The target was a glutaredoxin domain-containing protein from Cuscuta epithymum.

Target sequence: MAEMVNDLANEHPVVLFRKDEECCQCESIISLVQGNYGASLQIYNLDEQEEGDAMKEHLQSLGQLPAVYMGGNHLGSTEELLSMSITGTLKPTLLQVGAIFL

Starting antibody Fv, numbered sequentially along each chain: VH: QVQLVESGGGLIQPGGSLRLSCAVSGFTVSKYYMTWVRQAPGKGLEWVSVINRDGQTKYADSVVGRFTISRDNSKNTLYLQMNSLRAEDTAVYYCASSGGPYSLVALFAYWGQGTLVTVSS VL: DIQMTQSPSTLSASVGDRVTITCRASQSISSFLAWYQQKPGKAPKLLIYDASTLQSGVPSRFSGSGSGTEFTLTISSLQPDDFATYYCQQYWEPYPWTFGQGTKVDIK

The predicted pose of the binder on its target:
């Protein structure tokens, strides 16, 4: 199951895994990544995925949902992205994974 | 095994044109950020141009309008077309790539051995 | 553009010496700093990224430190294979990515 999550996370520069569309924390992630920077963001609703329950279990062993991957690496959730935004490291990281091209 | 091999360098007069090639093996050229970096004799490294996965490009101010980066995916080859060459373009030109398709895109993990371009009367 | 300034420009050292090279950025770049090694007639080789993370295959005698505007590359015990020119590179502000002017490490 870790392999399936890593495969999906490696297909896009920034990947958001969430249970479904009723994720209130996800709006902050989407607003920050797509809204503020116009960055490429792939969203997976785990309730719609083959093996979605097993993927949820794996992701919850690493942290909490929603889960964010950048450049194939697990970063965490809203708190991590907000911290990166506050410290000014989010933009250079988005550039480094190829999510924006300036 | 990753390998980048540049070719096409030589002696040219100012105002002339050259096309550099970088033959890539070990990965698909269109899936990585591909970059030209140059080094004038006895000098440091200077970034020249990049092409990303989507085919978008950027150029150093010193070469914009004169140089064109491109790739031929069927030949797995990166190119640099250099027009209106100047003496200050004299350098070893390196082809370099990012460390991964979605990581280290600003860094140069793989390098060719370079090809020398000399622009002199 | 972010200016990267290395010091010293040249140093002489003996095998076994501890060598320290400094790189300064004209503005804060957090830890978005890489180090390259270049031997005469060869292409550069990535040594360190993220200021302190060793690239795969790089000997543990190499280390990097710093954040913000001041960074160091340290070779704990210089080996014959380490006589080369070293470059820092910022990857904080895009295009152009800029390099330091280099530090040449020569045999004493």
């Amino acid at each position: 199951m870790a392999e399936m999550v890593n495969d999906l996370a490696n297909e896009h520069p920034v990947v958001l895994f969430r249970k479904d569309e009723e994720c209130c924390q996800c709006e902050s992630i989407i607003s920050l990544v797509q809204g503020n920077y116009g960055a490429s963001l792939q969203i997976y609703n785990l309730d719609e995925q083959e093996e979605g329950d097993a993927m949820k279990e794996h992701l919850q062993s690493l942290g909490q949902l929603p889960a964010v991957y950048m450049g194939g690496n697990h970063l965490g959730s809203t708190e991590e992205l907000l911290s990166m935004s506050i410290t000014g490291t989010l933009k250079p990281t988005l550039l480094q994974v190829g999510a924006i091209f300036l | 095994q990753v390998q980048l091999v540049e070719s096409g360098g030589g002696l040219i007069q100012p105002g002339g044109s050259l096309r550099l090639s970088c033959a890539v093996s070990g990965f698909t050229v269109s899936k990585y950020y591909m970059t030209w970096v140059r080094q004038a004799p006895g000098k440091g490294l200077e970034w020249v141009s990049v092409i990303n996965r989507d085919g978008q490009t950027k150029y150093a101010d010193s070469v914009v309008g004169r140089f064109t980066i491109s790739r031929d995916n069927s030949k797995n080859t990166l190119y640099l077309q250099m027009n209106s060459l100047r003496a200050e373009d004299t350098a070893v030109y390196y082809c370099a790539s990012s460390g991964g398709p979605y990581s280290l895109v600003a860094l140069f993990a793989y390098w060719g051995q370079g090809t020398l371009v000399t622009v002199s009367s | 553009d972010i200016q990267m300034t290395q010091s010293p420009s040249t140093l002489s050292a003996s095998v076994g010496d501890r060598v320290t090279i400094t790189c300064r950025a004209s503005q804060s770049i957090s830890s978005f700093l890489a180090w390259y090694q270049q031997k005469p007639g060869k292409a550069p080789k990535l040594l360190i990224y993220d200021a302190s993370t060793l690239q795969s295959g790089v000997p543990s005698r190499f280390s990097g430190s710093g954040s913000g505007t001041e960074f160091t590359l340290t070779i704990s015990s210089l080996q014959p294979d380490d006589f080369a020119t070293y470059y820092c590179q910022q990857y904080w502000e895009p295009y152009p990515w800029t390099f330091g002017q280099g530090t040449k490490v020569d045999i004493k």

All structures and effects on binding described here were computed by a predictive model, not measured.

The first trial changed light Phe32 to Tyr, light Trp92 to Tyr and light Tyr95 to Arg. The first two had rested on target Thr89 and Pro92, the third on target Phe101 and Leu102. The combination was predicted to be strongly deleterious. The antibody could no longer be placed reliably, and no single change could be blamed.

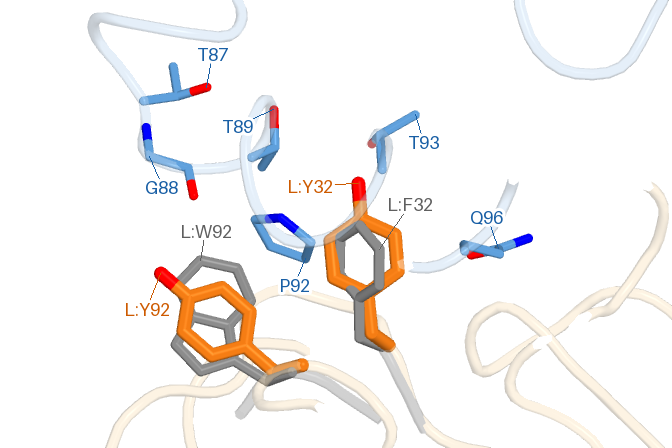
Light Phe32 to Tyr and Trp92 to Tyr, overlaid on the parent pose near target Thr89 and Pro92, with old side chains gray, new ones orange and target residues blue. Dashes in these pictures mark polar contacts in a single prediction; the description keeps to bonds found in a majority of the models.

The second trial changed heavy Gln56 to Tyr, beside target Phe101; heavy Tyr102 to Phe, against target Asn10 through Pro13; and heavy Leu104 to Ile, at the edge of target Gln96. It was far inferior by the score. Packing persisted and Ile104 leaned on Gln96, but Phe102 lacked the hydroxyl that had probably supplied a hydrogen bond to the target Glu11 backbone. Losing that bond may have contributed.

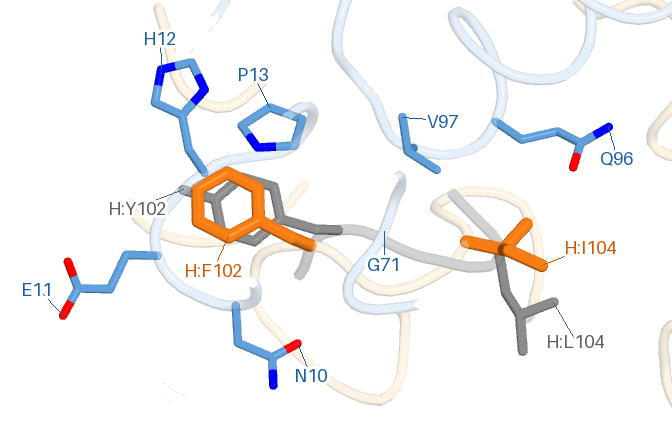
Heavy Tyr102 to Phe and Leu104 to Ile, with target Glu11, His12 and Gln96.

Heavy Leu104, which only grazed target Gln96, was next changed to His. This was predicted to be beneficial, and the variant became the parent sequence. His104 formed a hydrogen bond with Gln96, backbone to backbone, suggesting that the side chain acted indirectly, through the shape of the CDR-H3 loop.

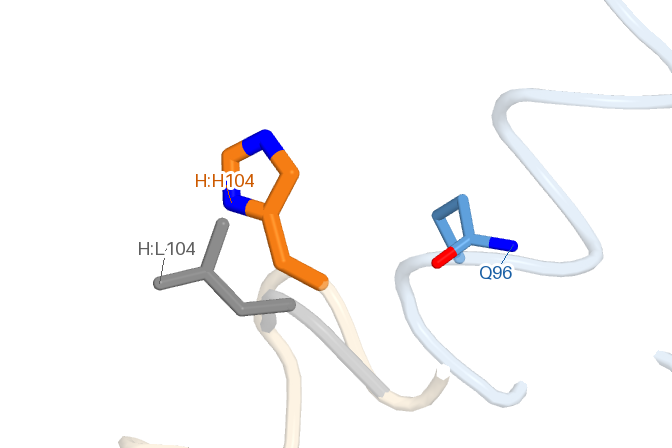
Heavy Leu104 to His, with target Gln96.

The fourth trial combined heavy Lys58 to Trp, light Trp92 to Phe and light Trp97 to Leu. The lysine had lain against target Phe101 and Leu102, bonding to the latter's backbone; Trp92 had covered target Thr89 and Pro92, and Trp97 had brushed target Gln96. The set was expected to hurt greatly and gave no dependable pose. Removing a positive charge near the target's C-terminus was one possible cause.

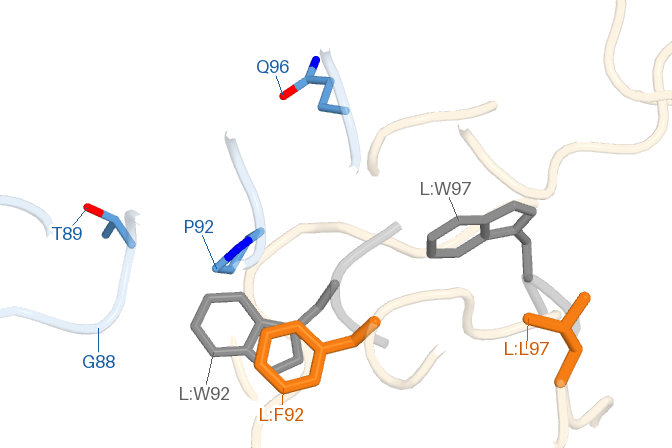
Light Trp92 to Phe and Trp97 to Leu, with target Thr89, Pro92 and Gln96.

Light Tyr91 to Gly removed a CDR-L3 ring that lay against target Gln96, from a residue whose backbone also bonded to that glutamine. The predicted effect was severely deleterious. Gly91 kept no stable contact, the backbones of heavy Val105 and Ala106 lost bonds to Gln96, and heavy Tyr33 left target Gly98, although heavy Tyr102 reached target Gly71. The ring probably helped hold Gln96 between the two chains.

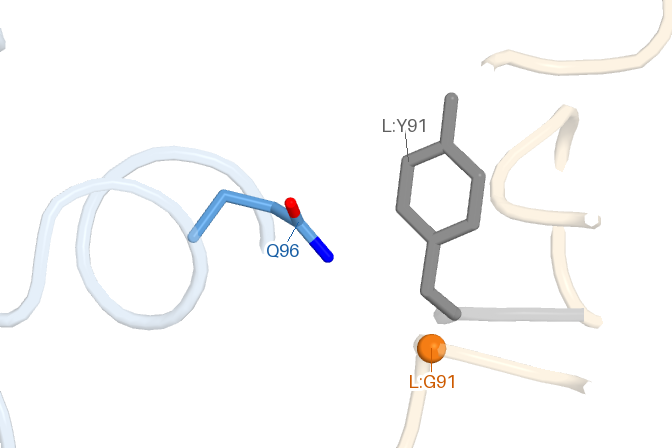
Light Tyr91 to Gly, with target Gln96.

In the sixth trial, light Trp92 to Asp replaced the indole over target Thr89 and Pro92. The variant scored as far inferior, with no trustworthy binding geometry. A small carboxylate, costly to strip of water, was presumably a poor substitute for an aromatic face against proline.

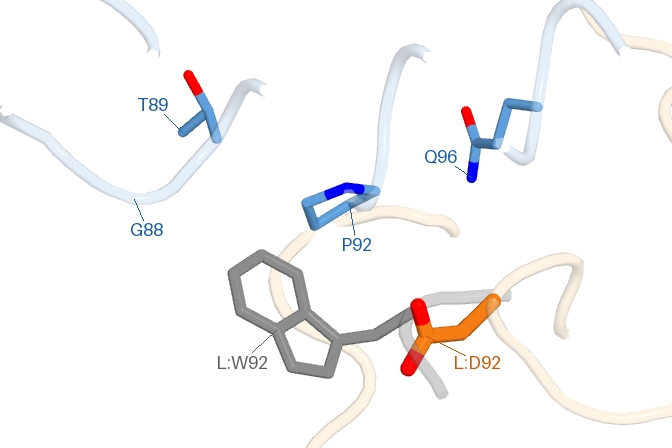
Light Trp92 to Asp, with target Thr89 and Pro92.

Heavy Tyr102 to Asn was then paired with light Phe32 to Leu. In the parent sequence, the tyrosine spanned target Asn10 through Pro13 and the phenylalanine met target Pro92 and Gln96. The pair was expected to hurt badly. The model settled on no clear arrangement, perhaps because two broad packing surfaces had shrunk at once.

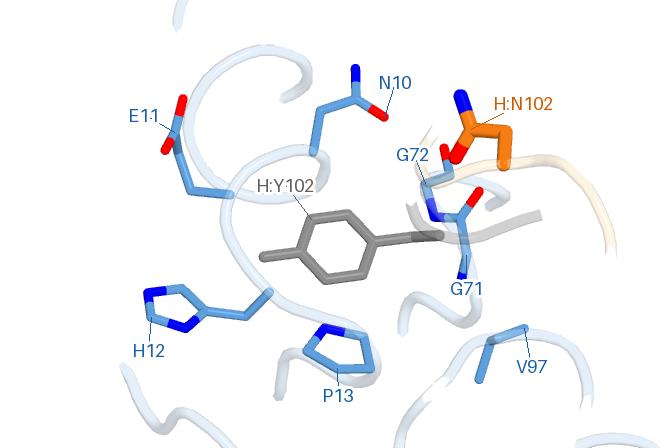
Heavy Tyr102 to Asn, overlaid on the parent pose near target Asn10 through Pro13.

The eighth trial changed heavy Gly99 to Ser, Tyr102 to Val and His104 to Tyr. Gly99 had no lasting contact, while Tyr102 and His104 bonded to the backbones of target Glu11 and Gln96, respectively. Superior by the score, this variant became the parent sequence. Ser99 made no stable contact, and Val102 gave up Glu11 but fitted against target Asn10, His12, Pro13 and Gly71. Tyr104 spread over Thr93, Gln96 and Val97 of a target helix, and light Trp97 closed on Gln96. Wider coverage of that helix plausibly helped, though no change was isolated.

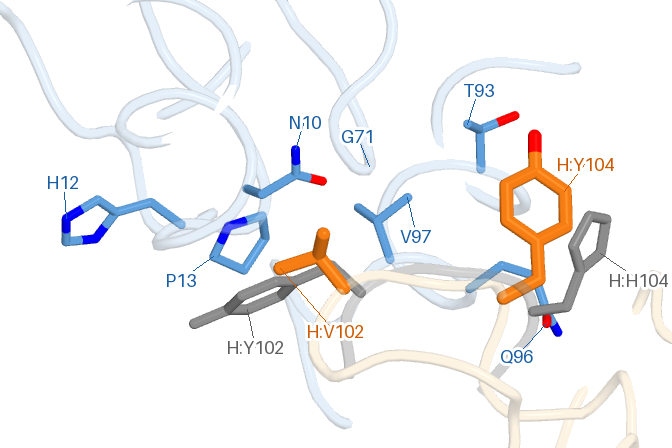
Heavy Tyr102 to Val and His104 to Tyr, with target Pro13, Gly71, Thr93, Gln96 and Val97.

Light Trp97, now touching target Gln96, was changed to Pro. The change was predicted to be neutral and was not kept. Proline lost the contact, while heavy Tyr33 and Lys58 gained bonds to the backbones of target Gly98 and Phe101. The indole's contribution appeared small or readily offset.

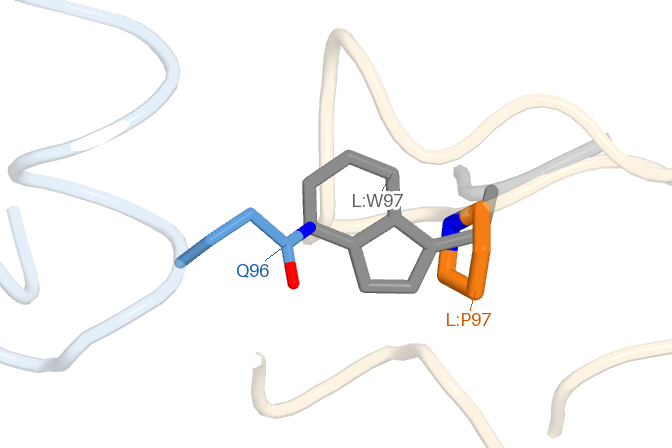
Light Trp97 to Pro, with target Gln96.

The tenth trial changed heavy Lys58 to Phe, beside target Phe101 and Leu102, and light Phe32 to Asn, beside target Thr89 and Pro92. A large deleterious effect was predicted, and the pose became uncertain. Phenylalanine could not donate lysine's hydrogen bond, and asparagine offered little nonpolar surface; either loss could have mattered.

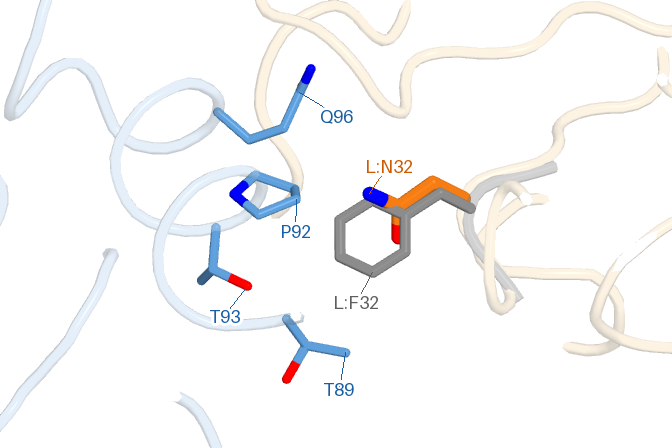
Light Phe32 to Asn, overlaid on the parent pose near target Thr89 and Pro92.

Heavy Thr57 to Met came with heavy Val102 to Trp. The threonine had skimmed target Phe101, and the valine had sat among target Asn10, His12, Pro13 and Gly71. The result was inferior by the score. Met57 remained marginal, whereas Trp102 added contact with target Glu11 and a bond to the Asn10 backbone. These richer contacts did not explain the decline.

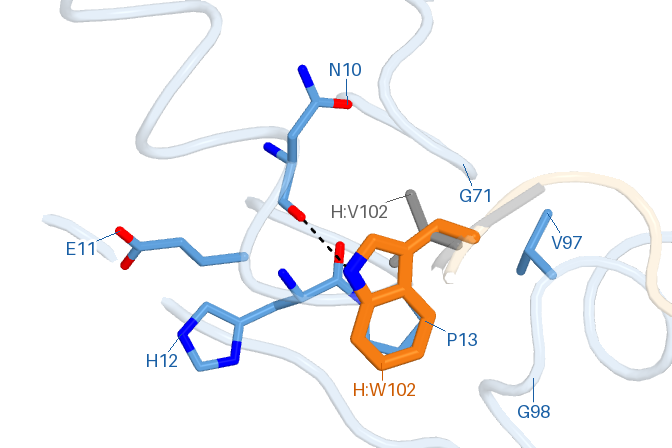
Heavy Val102 to Trp, with target Asn10 through Pro13 and Gly71.

Heavy Ser98 to Pro altered a CDR-H3 residue with no persistent target contact. It was expected neither to help nor to hurt, and the parent sequence stood. Proline likewise stayed clear of the target, and the loop apparently tolerated its restricted backbone.

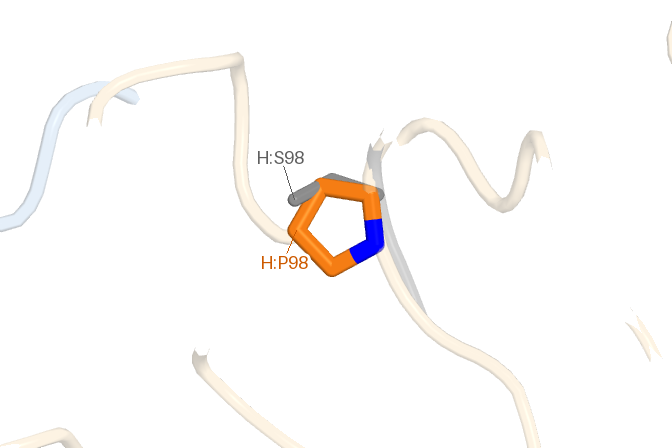
Heavy Ser98 to Pro, with no target residue near enough to draw.

The thirteenth trial changed heavy Val102 to Tyr, near target Pro13 and Gly71, and heavy Tyr104 to Leu, on target Thr93, Gln96 and Val97. This return to two starting residues was predicted to be strongly deleterious. Tyr102 regained its bond to target Glu11, but Leu104 made only a backbone bond to Gln96, and heavy Val105, light Trp92 and light Trp97 each lost an interaction. Heavy Ser99, still present, thus seemed insufficient to explain the earlier gain.

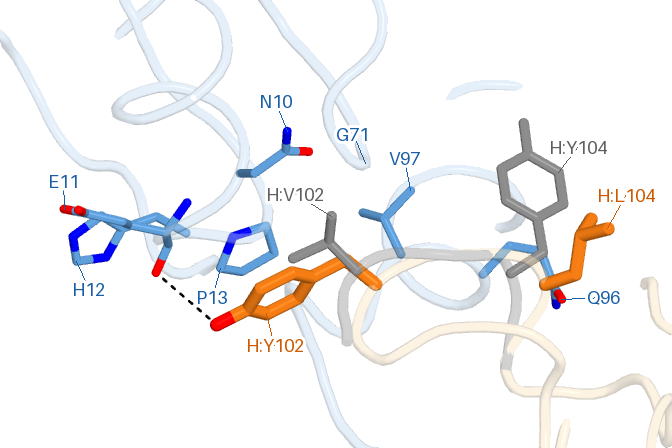
Heavy Val102 to Tyr and Tyr104 to Leu, with target Glu11, Pro13 and Gln96.

Heavy Tyr104 to Arg then replaced that same ring on the target helix as a single change. It was expected to hurt. Like leucine in the preceding trial, arginine made only a backbone bond to target Gln96, which supported the inference that tyrosine's broad face suited this surface.

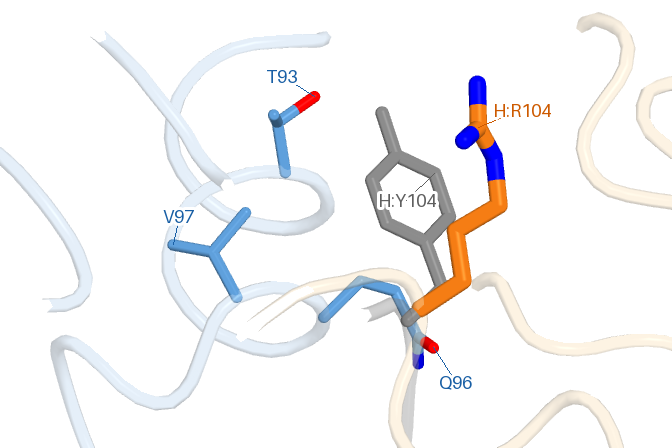
Heavy Tyr104 to Arg, with target Thr93, Gln96 and Val97.

The fifteenth trial changed heavy Tyr33 to Arg, at target Gly98 and Phe101; heavy Val102 to Thr, near target Pro13 and Gly71; and light Phe32 to Trp, at target Thr89 and Pro92. It was far inferior by the score and yielded no reliable complex. The effects of added charge, polarity and bulk could not be separated.

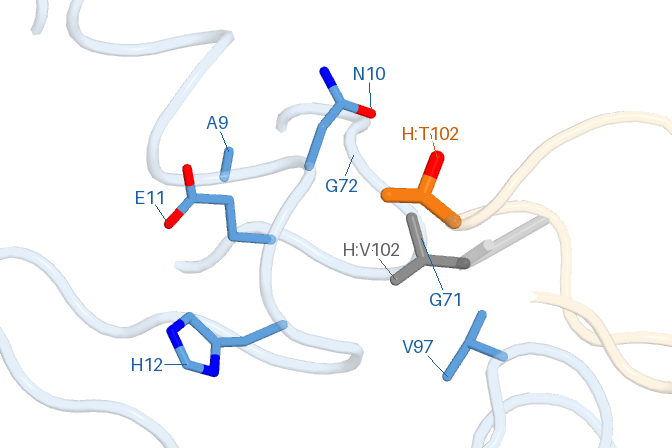
Heavy Val102 to Thr, overlaid on the parent pose near target Asn10, His12 and Gly71.

Heavy Ala106 to Ser was next combined with light Trp97 to Pro. Both old residues had met target Gln96, the alanine through a backbone hydrogen bond. The pair was predicted to be beneficial and entered the parent sequence. Ser106 kept that bond and added another through its hydroxyl, while Pro97 had no lasting contact. Since the proline alone had been neutral, serine was the likelier source of the gain, though the two may have cooperated.

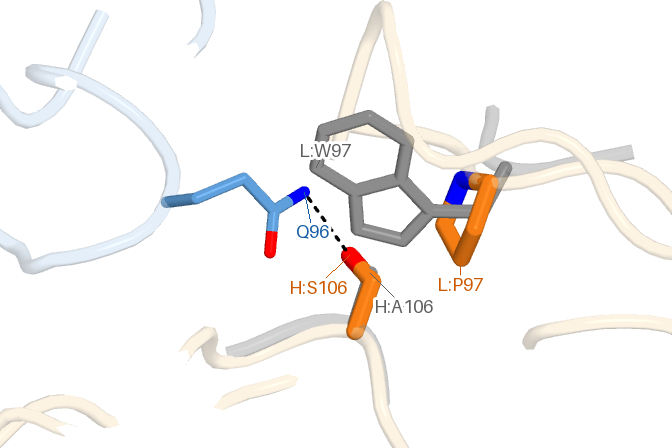
Heavy Ala106 to Ser and light Trp97 to Pro, with target Gln96.

Heavy Tyr33 to Asn shortened a residue that lay on target Gly98 and Phe101 and bonded to the Gly98 backbone. The prediction was neutral, and tyrosine was retained. Asn33 made no stable contact and heavy Val50 also drew away from Phe101, so the contacts did not account for this tolerance.

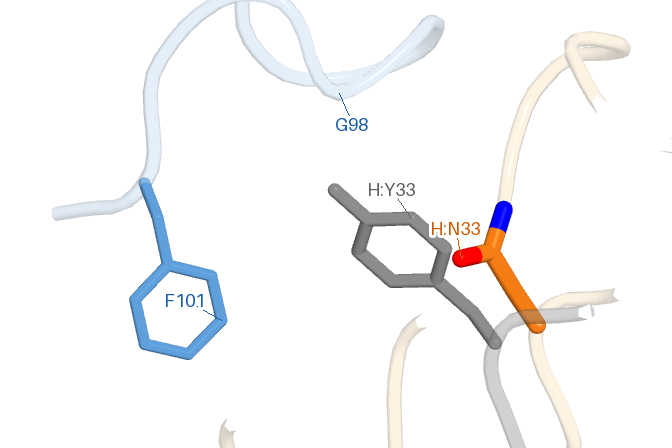
Heavy Tyr33 to Asn, with target Gly98 and Phe101.

The best design came from the sixteenth trial and carried heavy Ser99, Val102, Tyr104 and Ser106 with light Pro97. It was far superior to the start by the score, and its interface was modelled with confidence.

Final sequence: VH: QVQLVESGGGLIQPGGSLRLSCAVSGFTVSKYYMTWVRQAPGKGLEWVSVINRDGQTKYADSVVGRFTISRDNSKNTLYLQMNSLRAEDTAVYYCASSSGPVSYVSLFAYWGQGTLVTVSS VL: DIQMTQSPSTLSASVGDRVTITCRASQSISSFLAWYQQKPGKAPKLLIYDASTLQSGVPSRFSGSGSGTEFTLTISSLQPDDFATYYCQQYWEPYPPTFGQGTKVDIK

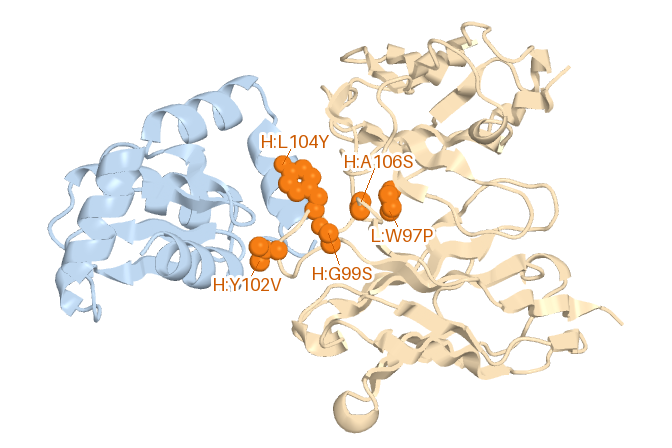
The final complex, with the target pale blue, the antibody pale orange and side chains that differ from the start as orange spheres.

The predictions favored a binder that enclosed target Gln96, with tyrosine rings at light 91 and heavy 104, backbone hydrogen bonds from heavy 105 and 106, and probably a small hydroxyl side chain at heavy 106. To one side, light Trp92 and Phe32 covered target Thr89 and Pro92. To the other, heavy Lys58 and light Tyr95 met target Phe101. Every variant that altered one of these four scored far lower, although only Trp92 was changed alone. Compact, nonpolar valine served at heavy 102, while heavy 33, heavy 98 and light 97 tolerated the replacements tried. The clearest changes to avoid, by these predictions, were stripping the ring from light 91, placing aspartate at light 92 and exchanging the tyrosine at heavy 104 for arginine.